# Designing a minibinder for an FPG-type domain

The target is an FPG-type domain-containing protein from an unclassified Propioniciclava, possibly just one domain of it. Every structure and binding effect described here is a computer prediction, not a laboratory measurement.

Target sequence: MVGRASPWSRGIAPRRTPPTGSVVSGIGNVYRAELLWRAGIDPHTPGSSIDAETLAALWDDAGDLLAVGLGAGWIVAHPDQVAEAKRLLARGEDVPRWAKRYAVYRRRGLPCPRCGTPVASERLGLQTMYWCPGWQEYP

Starting minibinder, 86 residues: QLKRYYKGVLIRVDSGDLRVEAVPIKKEGDIIFGKILSAYDKSDEEITDLRLVIDLLDPDEPDVNVVFDDGEAATLDEEDYEVIPQ

Predicted starting complex, target first:
Amino acid sequence: MVGRASPWSRGIAPRRTPPTGSVVSGIGNVYRAELLWRAGIDPHTPGSSIDAETLAALWDDAGDLLAVGLGAGWIVAHPDQVAEAKRLLARGEDVPRWAKRYAVYRRRGLPCPRCGTPVASERLGLQTMYWCPGWQEYP
Amino acid sequence: QLKRYYKGVLIRVDSGDLRVEAVPIKKEGDIIFGKILSAYDKSDEEITDLRLVIDLLDPDEPDVNVVFDDGEAATLDEEDYEVIPQ
Repeated sequence: MVGRASPWSRGIAPRRTPPTGSVVSGIGNVYRAELLWRAGIDPHTPGSSIDAETLAALWDDAGDLLAVGLGAGWIVAHPDQVAEAKRLLARGEDVPRWAKRYAVYRRRGLPCPRCGTPVASERLGLQTMYWCPGWQEYP
Repeated sequence: QLKRYYKGVLIRVDSGDLRVEAVPIKKEGDIIFGKILSAYDKSDEEITDLRLVIDLLDPDEPDVNVVFDDGEAATLDEEDYEVIPQ
């Protein structure tokens, strides 16, 4: 694992200003949607406009979630489920396959768990982008 | 395949501590609404006041949620449910 380049396979700065979703595109659509929601980042924000502290925090959070997912054997994203999964893993215990909870992923039209705003979606190439327009206001 | 044949199927959910059987009852645009026939937790306690919502914005990868009356949802991946022709 390369330092701050964590699970994202980025070695070269982009030549253009990619959407924020492109900054995290190497780790899967579920993680991209949930990480941007956890960080409060509008996925339409140009990746080059994200300040260094925010980007570093995003990468640290991504590394953390990916490690939990590896240990659990499934994608764990909701903060309450992540917290319990970490506690179990620290004790050397298996993480049960709970009914998955997401904040935004695949939840178009359902309420954001933070602010109640209906989750939005937008087709982006072959994938669908999900976000909360009420909570994800950054920058 | 729900995009063409959503009537006449049973949807059986087995996701962690959630077991649900439901049938589609109507479609409005890309959204299929389902009626819950039965729902139980891990302790076989009946769960009430929930509904099935299927979003076919991408019909090859539908968004399938079991939605509780407080707006919380169990979001289902392909391994969490079966579509069973009746």

The site is rich in positive charge. Target loops supply K100, R101, R106, R107 and R108, along with A99 and Y102, while strands add L110, R123 and Y130. The binder faces them mainly with its fifth and sixth strands and nearby loops.

Each mutant is built on, and compared with, the best design so far, called the template. All changes are to the binder.

## Around the target's R106

What does D30→L/P62→A do? Both residues sit in loops, with D30 grazing the target's R108 and P62 its R106.

Result: The pair is predicted to diminish binding sharply, leaving no reliable pose. Such faint contacts do not explain the loss, and neither change can be singled out.

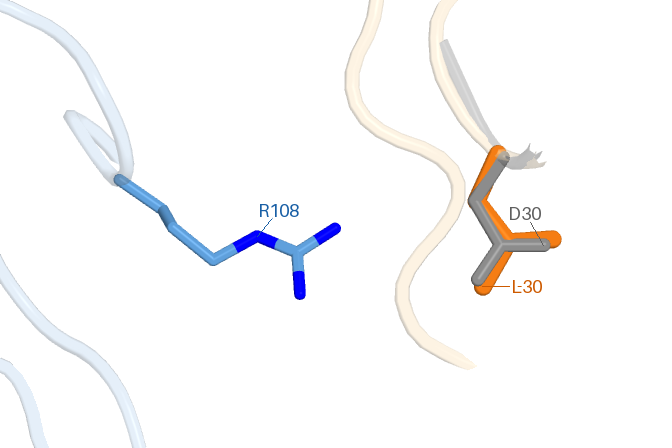
D30→L near target R108, overlaid on the template's pose, with the old side chain gray, the new one orange and target residues blue. In every panel, a dashed line is a polar contact in that particular model; the description keeps to bonds found in a majority of the models.

How does T75→V fare? In strand 6, T75 makes a backbone-to-backbone hydrogen bond with the target's K100 and rests against its Y102 and R106.

Result: The modelled interaction gets stronger, and this mutant becomes the template. V75 keeps those contacts and also packs against target R107. Binder P62 gains a backbone hydrogen bond to R106, while E72 loses its salt bridge to target R101. Valine resembles threonine with a methyl in place of the hydroxyl, which probably suits the tyrosine ring and the arginines' hydrocarbon stems.

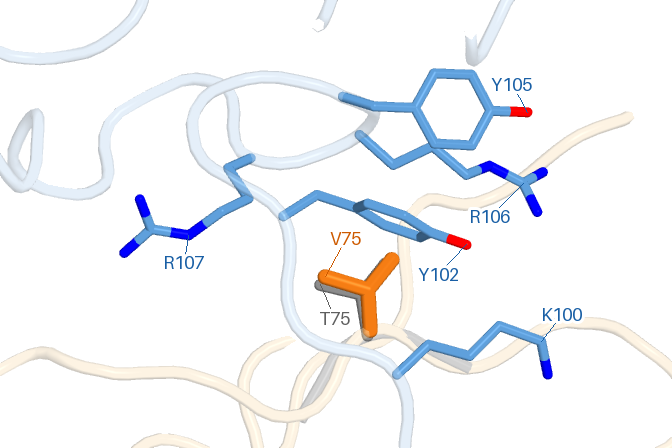
T75→V among target K100, Y102, R106 and R107.

What about N65→E? From strand 5, N65 hydrogen-bonds to the backbone of target R106 and leans on target L110.

Result: It underperforms badly in silico, with no trustworthy pose. Glutamate is longer and cannot donate a hydrogen bond as an amide can, so it may fit poorly here despite the positive surroundings.

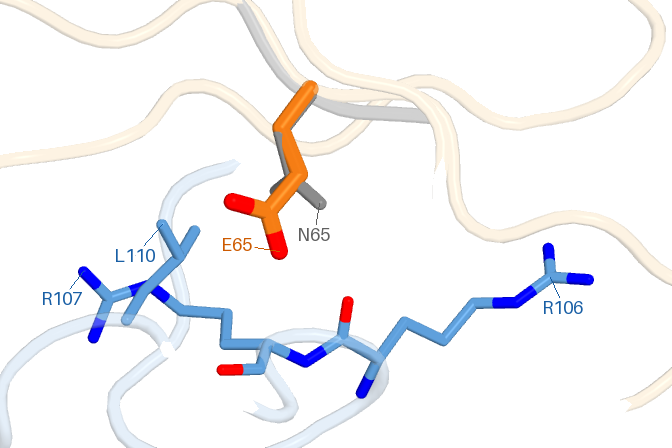
N65→E beside target R106, R107 and L110, overlaid on the template's pose.

## The strands facing the target's R101 and R107

What happens with F68→L? This strand 5 phenylalanine only brushes the target's R101.

Result: The change is predicted to diminish binding. L68 has no lasting target contact, although binder E72 recovers its bridge to R101. The aromatic ring may help support the binder's own structure.

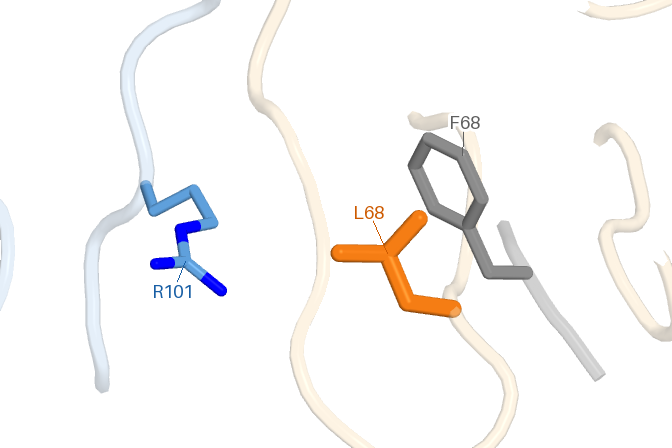
F68→L near target R101.

And F68→V/V75→I? F68 lies at the edge of target R101, while V75 meets the target's K100 backbone, Y102, R106 and R107.

Result: The modelled interaction gets much weaker, and no dependable pose emerges. Losing the ring again could contribute, as could crowding at position 75, but the effects cannot be separated.

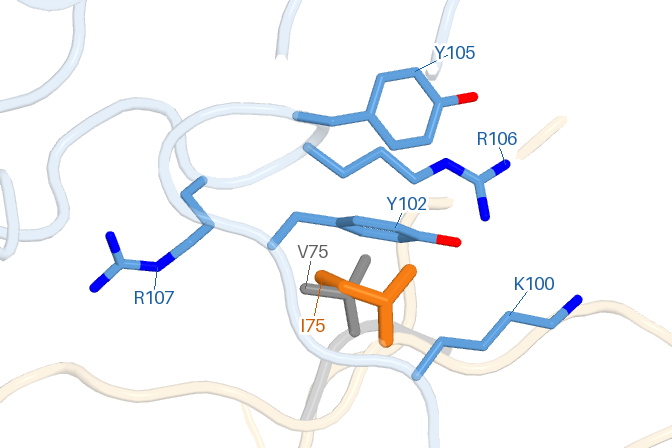
V75→I among target K100, Y102, R106 and R107.

How does P62→Y/G71→L compare? Both make hydrogen bonds through their backbones, loop residue P62 to target R106 and strand 6 residue G71 to target R107.

Result: This mutant falls far below the template in silico and cannot be placed with confidence. Proline and glycine have unusual backbone preferences, so either bulky replacement might disturb the local shape.

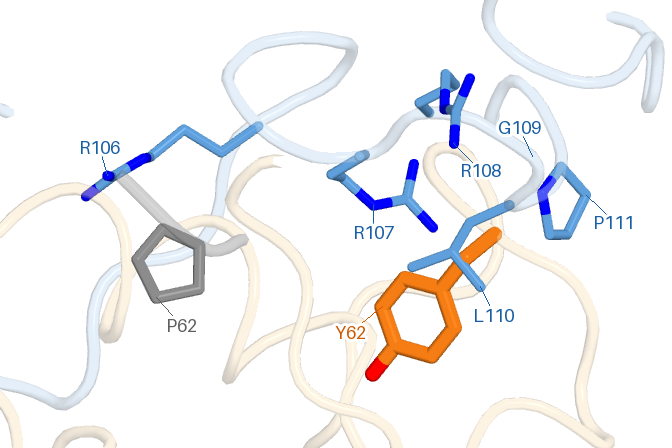
P62→Y by target R106 through P111, overlaid on the template's pose.

What does A73→S do? In strand 6, A73 makes only glancing contact with the target's K100, R101, R107 and L110.

Result: Serine is predicted to boost binding and joins the template. S73 hydrogen-bonds to target R107, and binder E72 regains its salt bridge with R101. The hydroxyl likely gives the arginine a polar partner while adding little bulk.

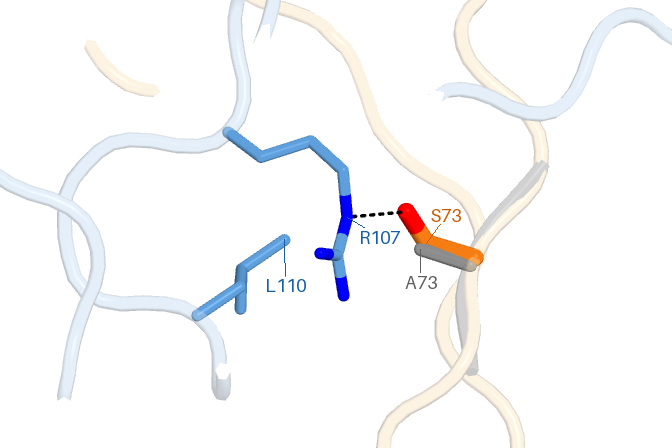
A73→S beside target R107 and L110.

## The target's R108 and R101

How does D55→Q/L76→F fare? D55, in strand 4, forms a salt bridge with target R108, and L76, in strand 6, skims target R106.

Result: Predicted binding drops steeply, with no reliable pose. Glutamine gives up the charge that pairs with R108, though the larger side chain at 76 could also be responsible.

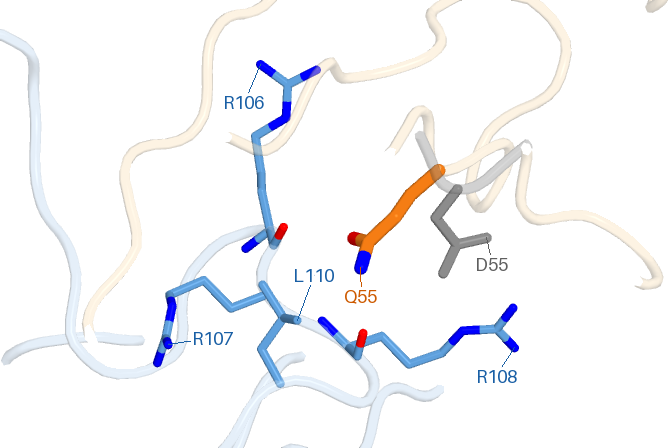
D55→Q near target R106, R107, R108 and L110, overlaid on the template's pose.

What about E72→D? This strand 6 glutamate hydrogen-bonds to the target's H78 and both packs and forms a salt bridge with its R101.

Result: The mutant strongly underperforms in silico, and its placement is uncertain. Aspartate keeps the charge but is one carbon shorter, so reach may matter in this particular template.

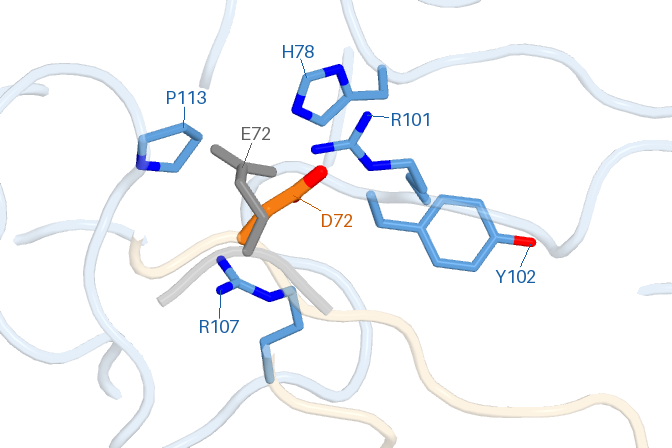
E72→D near target H78, R101 and R107, overlaid on the template's pose.

What if the change is L57→Q/E72→D? Loop residue L57 lies against target R108, and E72 engages target H78 and R101.

Result: Again the modelled interaction is far weaker, without a credible pose. E72→D already does this alone, so the mutant says little about L57.

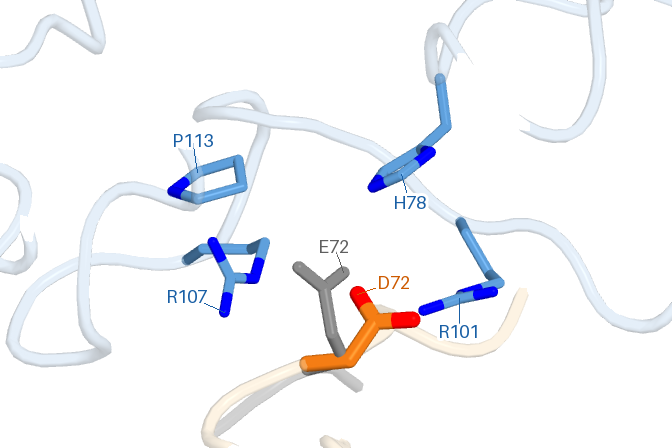
E72→D beside target H78 and R101, overlaid on the template's pose.

## Along the target's A99, K100 and R101

How does S15→A/A74→V compare? S15, in strand 1, just reaches target A99, while A74, in strand 6, lightly touches target A99 and K100.

Result: The pair outperforms the template in silico, and both changes carry forward. A15 makes a backbone-to-backbone hydrogen bond with A99, and V74 packs against the same residue. Modest nonpolar side chains may seat this edge better, though the credit cannot be divided.

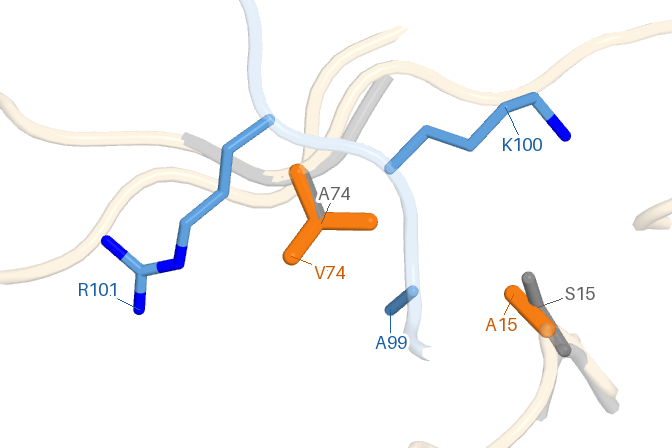
S15→A and A74→V beside target A99, K100 and R101.

What does A15→F/P62→N do? A15 holds that backbone bond to target A99, and P62 now only grazes target R106.

Result: A large loss of binding is predicted, and no pose is dependable. Phenylalanine may crowd A99, or the loop may need its proline.

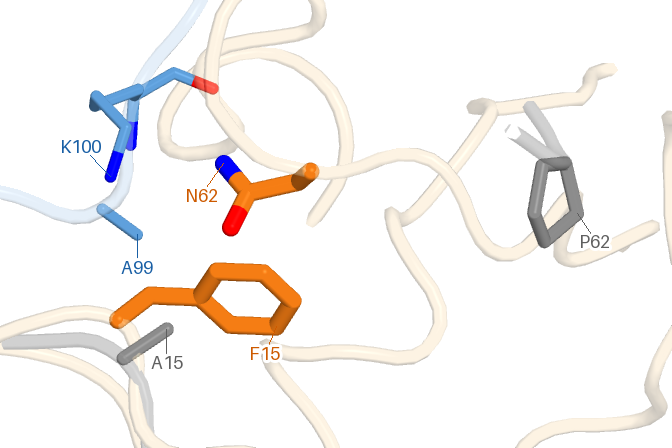
A15→F/P62→N with target A99 and K100, overlaid on the template's pose.

How does E72→D/D80→E fare? E72 hydrogen-bonds to target H78 and bridges to target R101, while loop residue D80 bridges to target K100.

Result: The modelled interaction gets stronger, so both changes enter the template. D72 keeps the R101 salt bridge but loses H78, and E80 merely brushes K100. These contacts do not explain the gain. The earlier cost of E72→D evidently depends on context, perhaps on D80→E or the changes at 15 and 74.

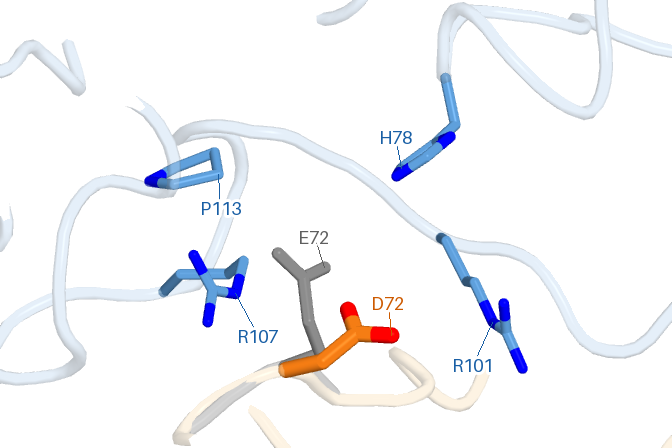
E72→D near target H78, R101 and R107.

## Acidic residues in and around the site

What happens with D70→N? This loop aspartate has no persistent contact with the target.

Result: Predicted binding is essentially unchanged, and the template keeps D70. N70 also stays clear of the target, so this charge probably matters little.

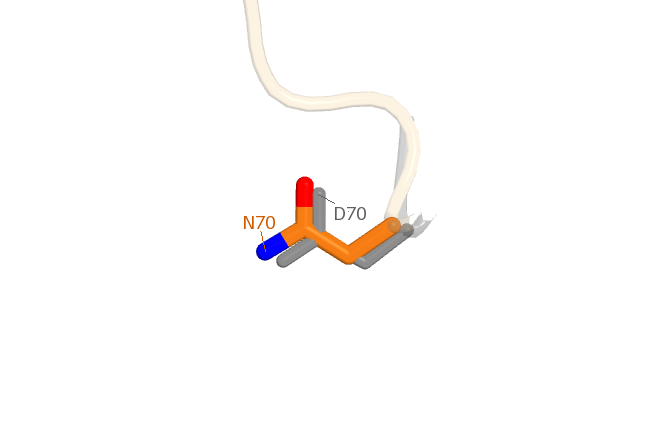
D70→N, with no target residue close enough to draw.

What about D63→E? From strand 5, D63 packs against the target's R106 and Y130, forming a salt bridge with the first and a hydrogen bond with the second.

Result: The change is predicted to diminish binding greatly, leaving the pose unresolved. An extra carbon probably moves the carboxylate from the spot where it serves both partners.

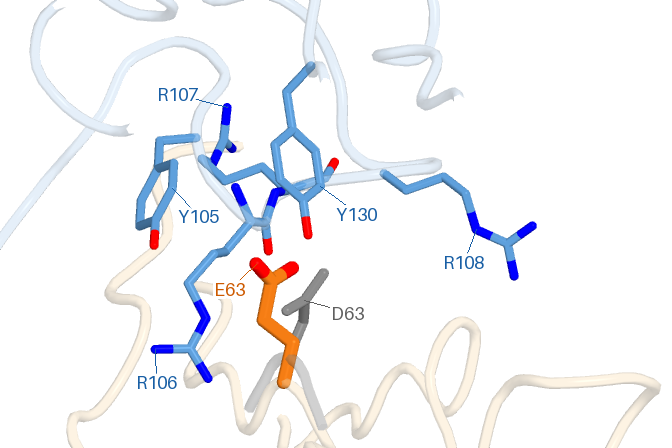
D63→E near target R106 and Y130, overlaid on the template's pose.

How does D55→P/D77→S compare? D55 forms a salt bridge with target R108, and loop residue D77 forms them with target K100 and R106.

Result: This mutant underperforms by a wide margin in silico. Neither new residue holds on to the target, and binder D63 stops packing against target Y130. The lost charge pairs are a likely cause, though proline could also distort strand 4.

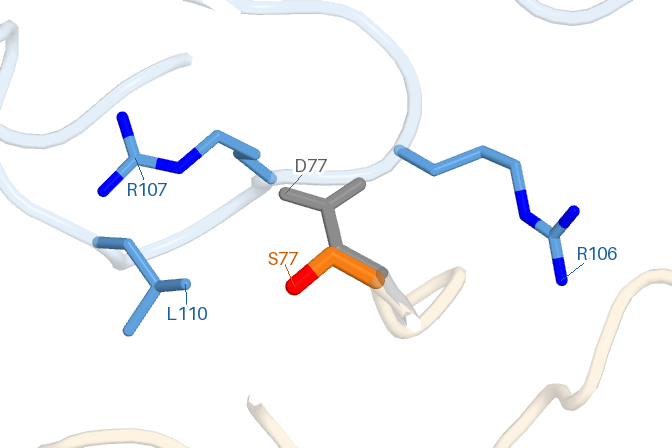
D77→S near target R106, R107 and L110, with the template laid onto the mutant's pose.

## What this target wants

The best design carries S15→A/E72→D/A73→S/A74→V/T75→V/D80→E. It far outperforms the starting binder in silico, with a confidently predicted interface.

Final sequence: QLKRYYKGVLIRVDAGDLRVEAVPIKKEGDIIFGKILSAYDKSDEEITDLRLVIDLLDPDEPDVNVVFDDGDSVVLDEEEYEVIPQ

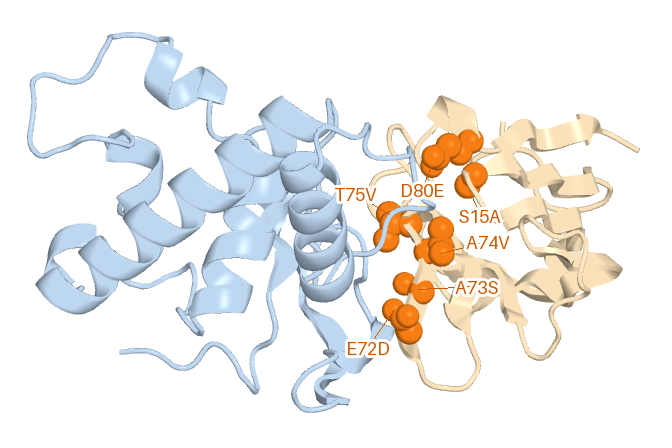
The final complex, with the target pale blue, the binder pale orange and changed side chains as orange spheres.

The predictions favor well-placed acids: binder D55 against target R108, D63 against R106 and Y130, D77 against K100 and R106, and an acid at 72 against R101, its best length depending on context.

Between these, they favor compact side chains. Binder V75 packs against target Y102, R106 and R107 while its backbone bonds to K100, and V74 meets A99. Binder S73 and N65 supply neutral hydrogen bonds to target R107 and the R106 backbone. Binder L57 and V67, neither changed alone, cover target R108 and L110.

The models argue against making N65 acidic, lengthening D63 or shrinking F68. More tentatively, since the evidence comes from paired changes, they discourage replacing P62 or G71, adding bulk at 15 or 75, and removing the charges at 55 and 77.